Client: The target is an antitoxin SocA-like Panacea domain-containing protein from Alphaproteobacteria: MTSKAFYLYPMSYSPLAVANTFIAEFGGGGGIDHMKLQKLTYYAYGWSLAFRNKPLLKEGPEVWQYGPVFDSLYRSMASHGSKPIAEPIKANPFQPAPIVPETDGDTRNLIRWVWDRYGGMSGLRLSDETHKAGTPWQIEAAKHGYRVPSHHRIPDEQIQSFFKAEAARLDG

The starting design is a 63-residue minibinder: MSEFKIPDEKYRKLLRAVIENPPGSREELEELMKRLGIDVAILDDVIEHLGLFNSAFREKLKK

A model of the two together, with the target as the first chain:
Amino acid sequence: MTSKAFYLYPMSYSPLAVANTFIAEFGGGGGIDHMKLQKLTYYAYGWSLAFRNKPLLKEGPEVWQYGPVFDSLYRSMASHGSKPIAEPIKANPFQPAPIVPETDGDTRNLIRWVWDRYGGMSGLRLSDETHKAGTPWQIEAAKHGYRVPSHHRIPDEQIQSFFKAEAARLDG
Amino acid sequence: MSEFKIPDEKYRKLLRAVIENPPGSREELEELMKRLGIDVAILDDVIEHLGLFNSAFREKLKK
């Protein structure tokens, strides 16, 4: 069936929906901590820009001292502190926890692909990777002398350029 | 404007040190921070941010 107009405009998700999907699929072995979820969600965002040329999320990552961070995701997870998160988090008590639906197979496959690449790395290791010279976070932070405005976005073009270059290295 | 509490160079050294030799106690982390020239007044912020001293953290890094 090819007469589905809604396929012309793919869904943009909240960062929490993507993080919850990582938790739901891969959190069964004791959960996933907040830092790791931020980085996995960031990598899903970046690879989506490289593979699909469109933002996966309604919100982009910001330049925080501790690397790329989605502000709304940070706020949703703040009550967990450093504890691993084993169950999807509700945005409010009256609605189910947001997730990427199974019917969006392409986004679910992207999330699984990201997990296959990065899920074995600790959040600490992933954070170190995002701080390396030439990464989108590092370039943007350095433009501001590592003193950035509150809620300063990492530009999507910086992120896309980096992950397209990463994709080229996978082929070579 | 949000100022970084730790210069990025020192933060990266801290991360690498924790990955290589996870501190076993708050006191060990404090000593590491002093050695790196990081203000120990933010010790609890570092513990919270890095997810230190929870059981899942220790098991993942003791392989």

How does it sit?

Consultant: It has no reliable placement on the target. Every structure and binding outcome here is computed, not measured. Each variant is compared with the template, the best design so far.

Client: What does S2V/R16I/E48V do?

Consultant: It ranks lower. Polar side chains in the binder's opening loop, helix 1 and helix 3 turn hydrophobic, but there is no trustworthy pose to explain the result.

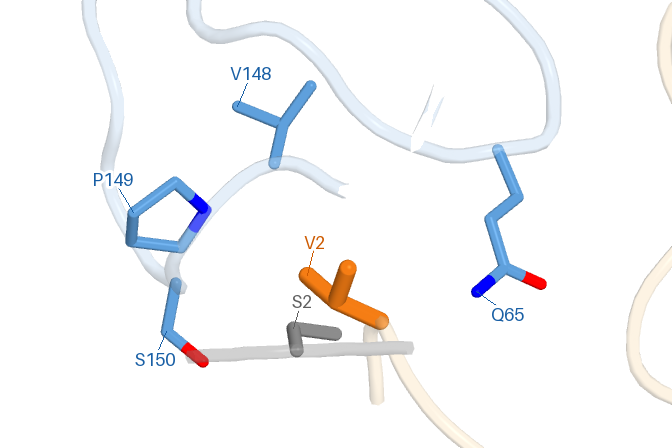
S2V near target Gln65, Val148, Pro149 and Ser150, with the old side chain gray, the new one orange and target residues blue. The close-ups each come from a single predicted structure, whose polar contacts are dashed; the description keeps to bonds found in a majority of the models.

Client: And R12Y/E48T?

Consultant: Predicted binding is reduced. Helices 1 and 3 each lose a charge, and the placement stays uncertain.

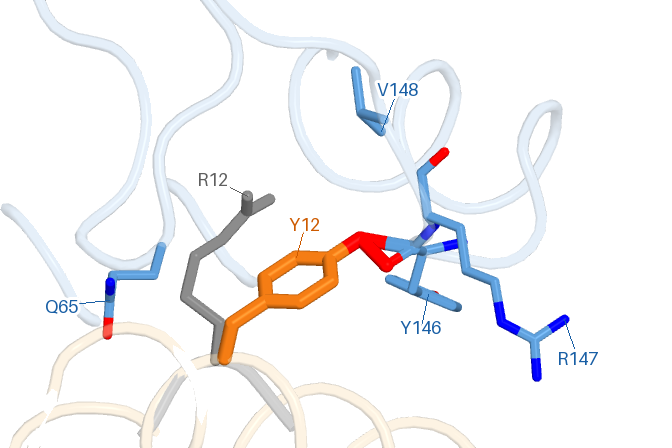
R12Y with target Gln65, Tyr146, Arg147 and Val148.

Client: I19V alone?

Consultant: The calculation disfavors it. Trimming one carbon from this helix 1 side chain leaves the pose unresolved.

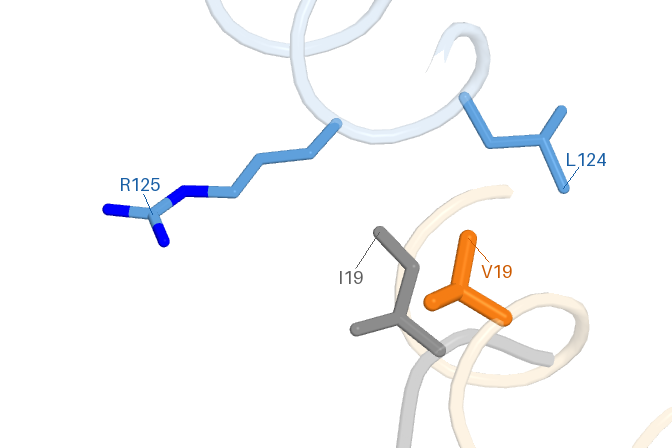
I19V with target Leu124 and Arg125.

Client: What about I6V/R12W?

Consultant: It is expected to be a weaker binder. A smaller loop residue and a bulky aromatic on helix 1 yield no dependable contacts.

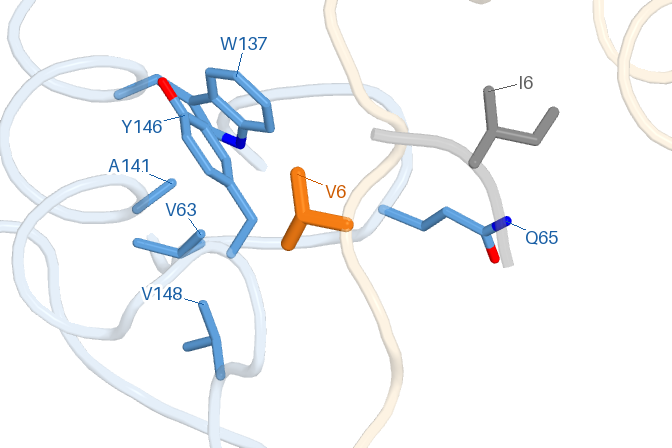
I6V with target Val63, Gln65, Trp137 and Tyr146.

Client: Y11R/E48L/N54Q?

Consultant: This ranks lower. Helix 1 gains a charge, helix 3 loses one and a loop amide lengthens, without defining an interface.

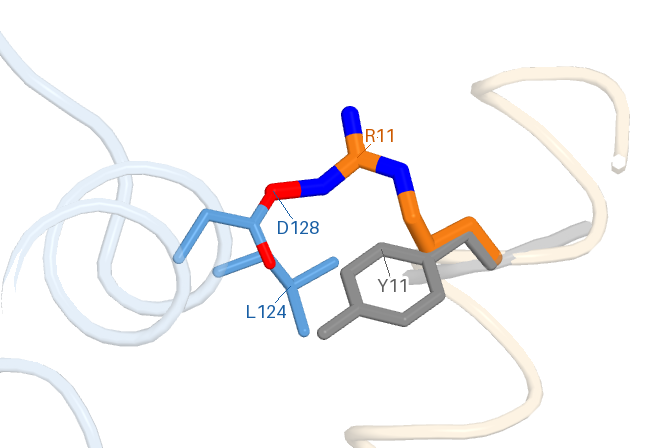
Y11R with target Leu124 and Asp128.

Client: How does D45N fare?

Consultant: It is expected to reduce affinity. Neutralizing this helix 3 acid does not settle the binder's position.

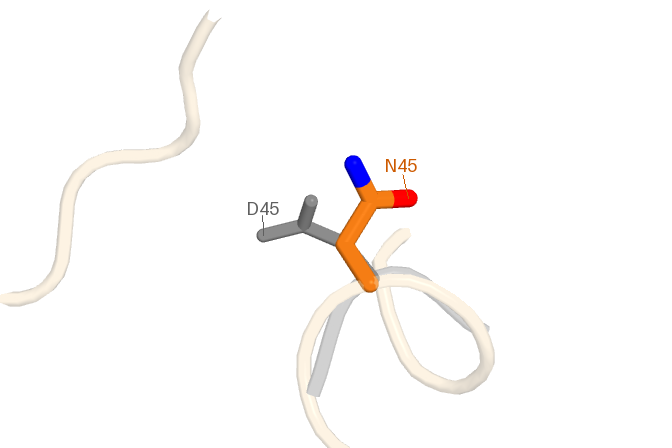
D45N, with no target residue close enough to draw.

Client: I19K/H49I?

Consultant: Predicted binding is reduced. Helix 1 gains a charge and helix 3 a hydrophobic group, but the pose is too doubtful to interpret.

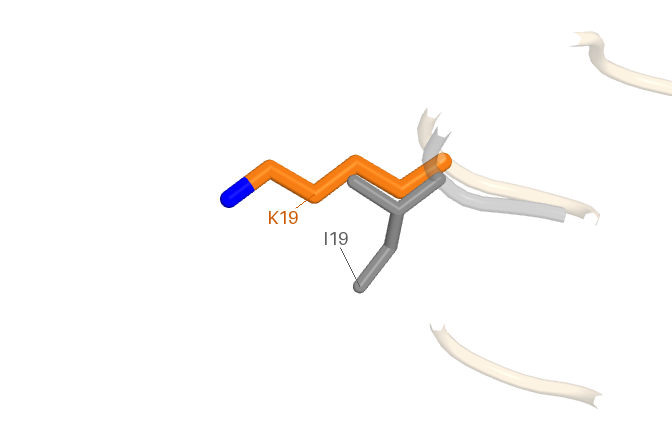
I19K, with no target residue near enough to show.

Client: And Y11H?

Consultant: It ranks lower. The smaller ring on helix 1 brings no clear placement, so the starting design remains the template.

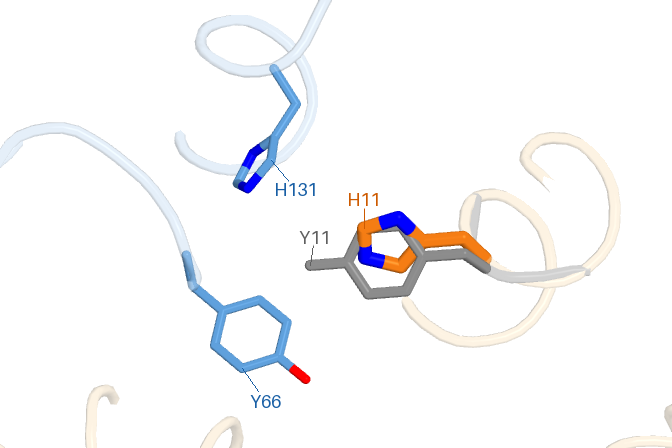
Y11H with target Tyr66 and His131.

Client: What about F53M/R58Y?

Consultant: Predicted binding is greatly improved, and this becomes the template. The binder now has a defined pose. Its Met53, on helix 3, nestles against target Met35, Gly123, Leu124 and Ser127, while its Tyr58, on helix 4, rests against target Ser82. Flexible methionine may fit that partly hydrophobic patch better than a rigid ring, though neither swap can be credited alone.

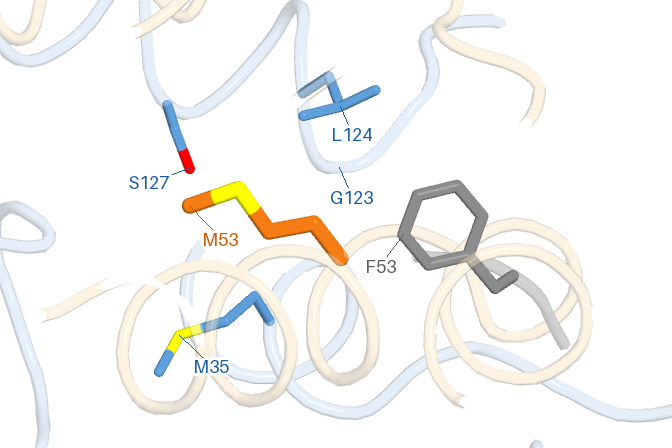
F53M with target Met35, Gly123, Leu124 and Ser127.

Client: D8F/H49A/L52M?

Consultant: This is expected to enhance affinity, and all three swaps are kept. On helix 1, Phe8 retains the aspartate's contacts with target Trp137 and Tyr146 and adds His131; such aromatic surroundings plausibly suit a ring better than a charge. On helix 3, Ala49 still touches target Tyr66. Binder Met52 keeps the backbone hydrogen bonds to target His34 and Met35 and also reaches Tyr74.

Elsewhere, binder Met53 gains contact with target Tyr66 and a backbone hydrogen bond to Gly123. Binder Ile19 meets target Asp128, while binder Leu15 leaves target Ser127. Each swap's share is unknown.

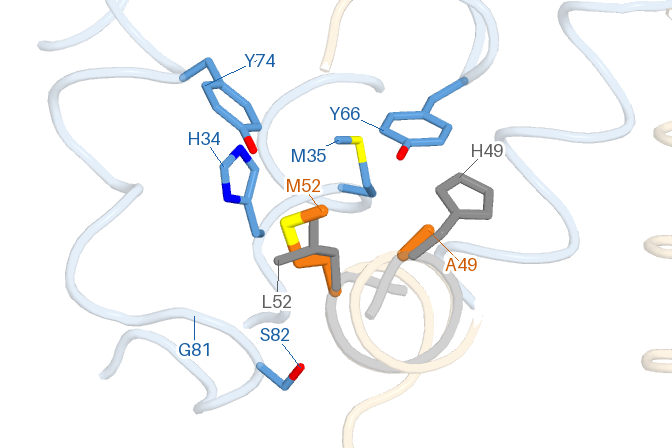
L52M/H49A with target His34, Met35, Tyr66 and Tyr74.

Client: How does N54D/F57L compare?

Consultant: It ranks higher and becomes the template. The binder's loop residue Asn54 only grazed target Asp33; Asp54 lies against target Leu124 but puts a negative charge near that same acid. On helix 4, Leu57 loses most of the phenylalanine's contact with target Leu124. These contacts do not readily explain the gain.

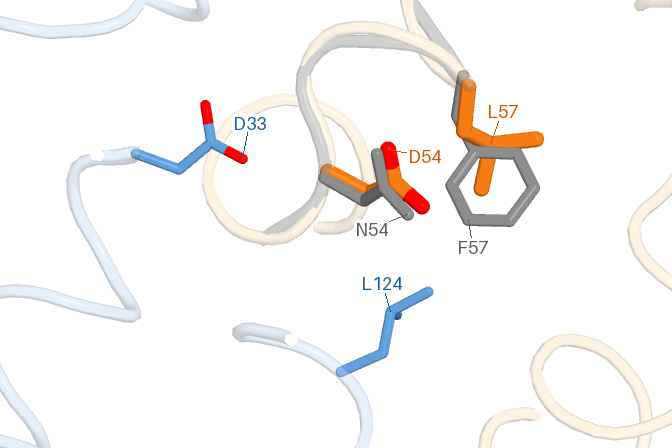
N54D/F57L with target Asp33 and Leu124.

Client: F4Y/I6Q?

Consultant: The pair is disfavored by the calculation. In the binder's opening loop, Phe4 sits among target Val63, Trp64, Gln65, Trp137, Tyr146 and Val148. Tyrosine shifts toward target Val148, Pro149 and Ser150, making hydrogen bonds there. Binder positions 5 and 6 lose their backbone hydrogen bonds to target Gln65, and binder Phe8 moves from target His131 toward Val63, Trp64 and Gln65. The new bonds apparently do not compensate for the rearrangement.

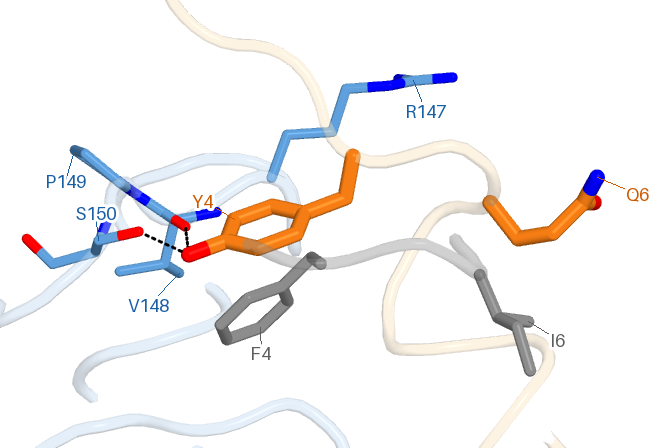
F4Y/I6Q with target Arg147, Val148, Pro149 and Ser150.

Client: And I19M/M53W?

Consultant: It is expected to be a far weaker binder, and the pose becomes unreliable. Binder Ile19 had lain against target Leu124, Arg125 and Asp128, and binder Met53 against target Met35, Tyr66, Leu124 and Ser127. Both phenylalanine and tryptophan at 53 accompany uncertain poses, suggesting that rings fit poorly, but I19M may contribute.

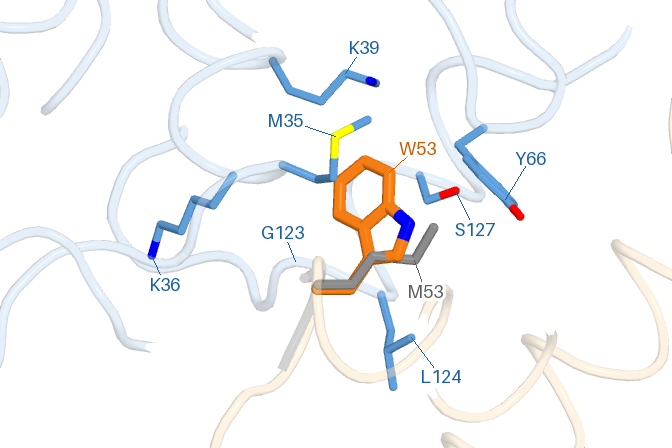
M53W with target Met35, Tyr66, Leu124 and Ser127.

Client: What does F4H/I6Y/A49V do?

Consultant: Predicted binding is sharply reduced. Binder His4 merely skims the pocket that phenylalanine filled, and Tyr6 loses the backbone hydrogen bond to target Gln65. Binder Val49 still meets target Tyr66, while the salt bridge to target Asp128 passes from binder Arg12 to Arg16. A loosened opening loop is a likely cause, though no swap is isolated.

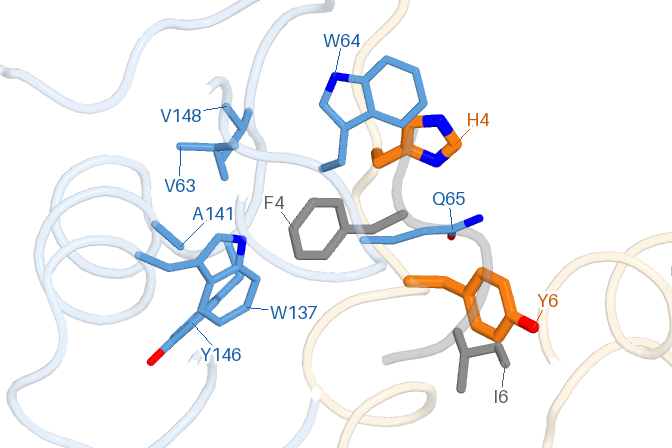
F4H/I6Y with target Trp64, Gln65, Trp137 and Tyr146.

Client: V18A/S55I?

Consultant: It ranks lower. On helix 1, Ala18 still reaches target Leu124. On helix 4, Ser55 had hydrogen-bonded to target Asp33 through both backbone and side chain; isoleucine loses both bonds, keeping target Pro84 and adding Ser82. That loss may outweigh the relief of binder Asp54 no longer crowding target Asp33, although the smaller residue at 18 could also matter.

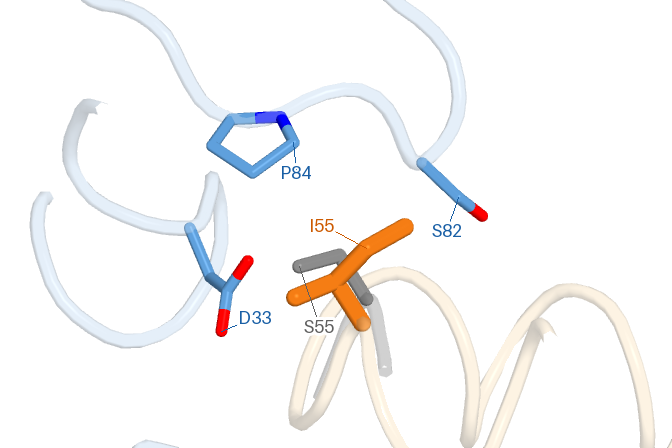
S55I with target Asp33, Ser82 and Pro84.

Client: How about Y11S?

Consultant: It is favored by the calculation and is carried forward. Tyr11, on helix 1, lay against target Gln65 and His131, whereas serine just brushes Gln65. Binder Met53 also loses target Ser127. The gain belongs to this swap, but the contacts do not explain it. Histidine here ranked lower, though on a template with no settled pose.

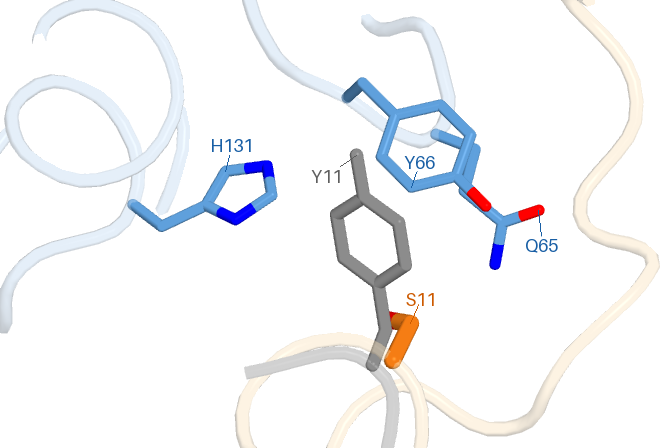
Y11S with target Gln65, Tyr66 and His131.

Client: And F4N/R12N?

Consultant: This is expected to reduce affinity greatly. Binder Asn4 keeps only a faint touch on target Gln65, and binder Lys5 loses its backbone hydrogen bond there. Binder Asn12 trades arginine's salt bridge to target Asp128 and contact with Lys132 for a hydrogen bond to His131. Binder Phe8 shifts from target His131 to Gln65, and binder Ser11 settles against target Gln65 and Tyr66. These seem poor replacements for a buried ring and a charge pair.

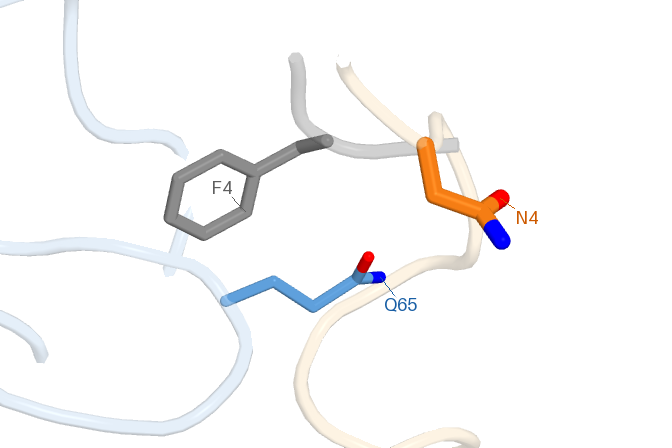
F4N with target Gln65.

Client: Which design is best overall?

Consultant: The one carrying D8F/Y11S/H49A/L52M/F53M/N54D/F57L/R58Y. It ranks far higher than the start and has a confidently predicted interface: MSEFKIPFEKSRKLLRAVIENPPGSREELEELMKRLGIDVAILDDVIEALGMMDSALYEKLKK

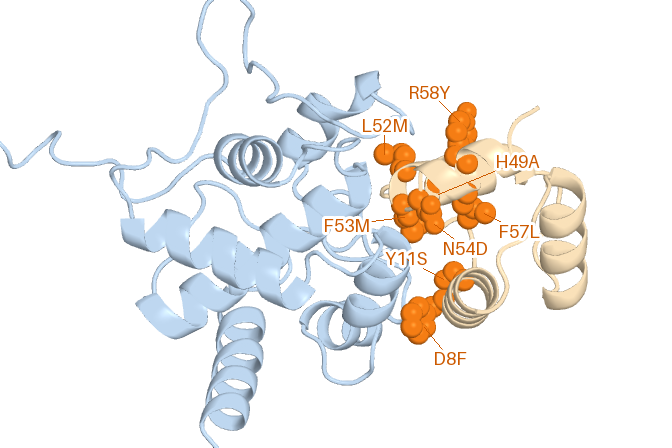
The final complex, with the target pale blue, the binder pale orange and side chains that differ from the start as orange spheres.

Client: So what does this target want from a binder?

Consultant: The predictions favor phenylalanines at binder positions 4 and 8, against the aromatic patch around target Trp137 and Tyr146, with the intervening backbone hydrogen-bonded to target Gln65. They favor flexible methionines at binder 52 and 53 around target Met35, supported by backbone hydrogen bonds.

In the best model, binder Arg12 and Arg16 pair with target Asp128, and binder Val18 and Ile19 cover target Leu124. Binder Ser55 hydrogen-bonds to target Asp33, binder Tyr58 meets target Ser82, and binder positions 11 and 49 are small.

The calculation disfavors variants with more polar residues at binder position 4, bulky rings at 53, no arginine at 12 or isoleucine at 55. Those swaps came with others, so each is a likely liability rather than an isolated one.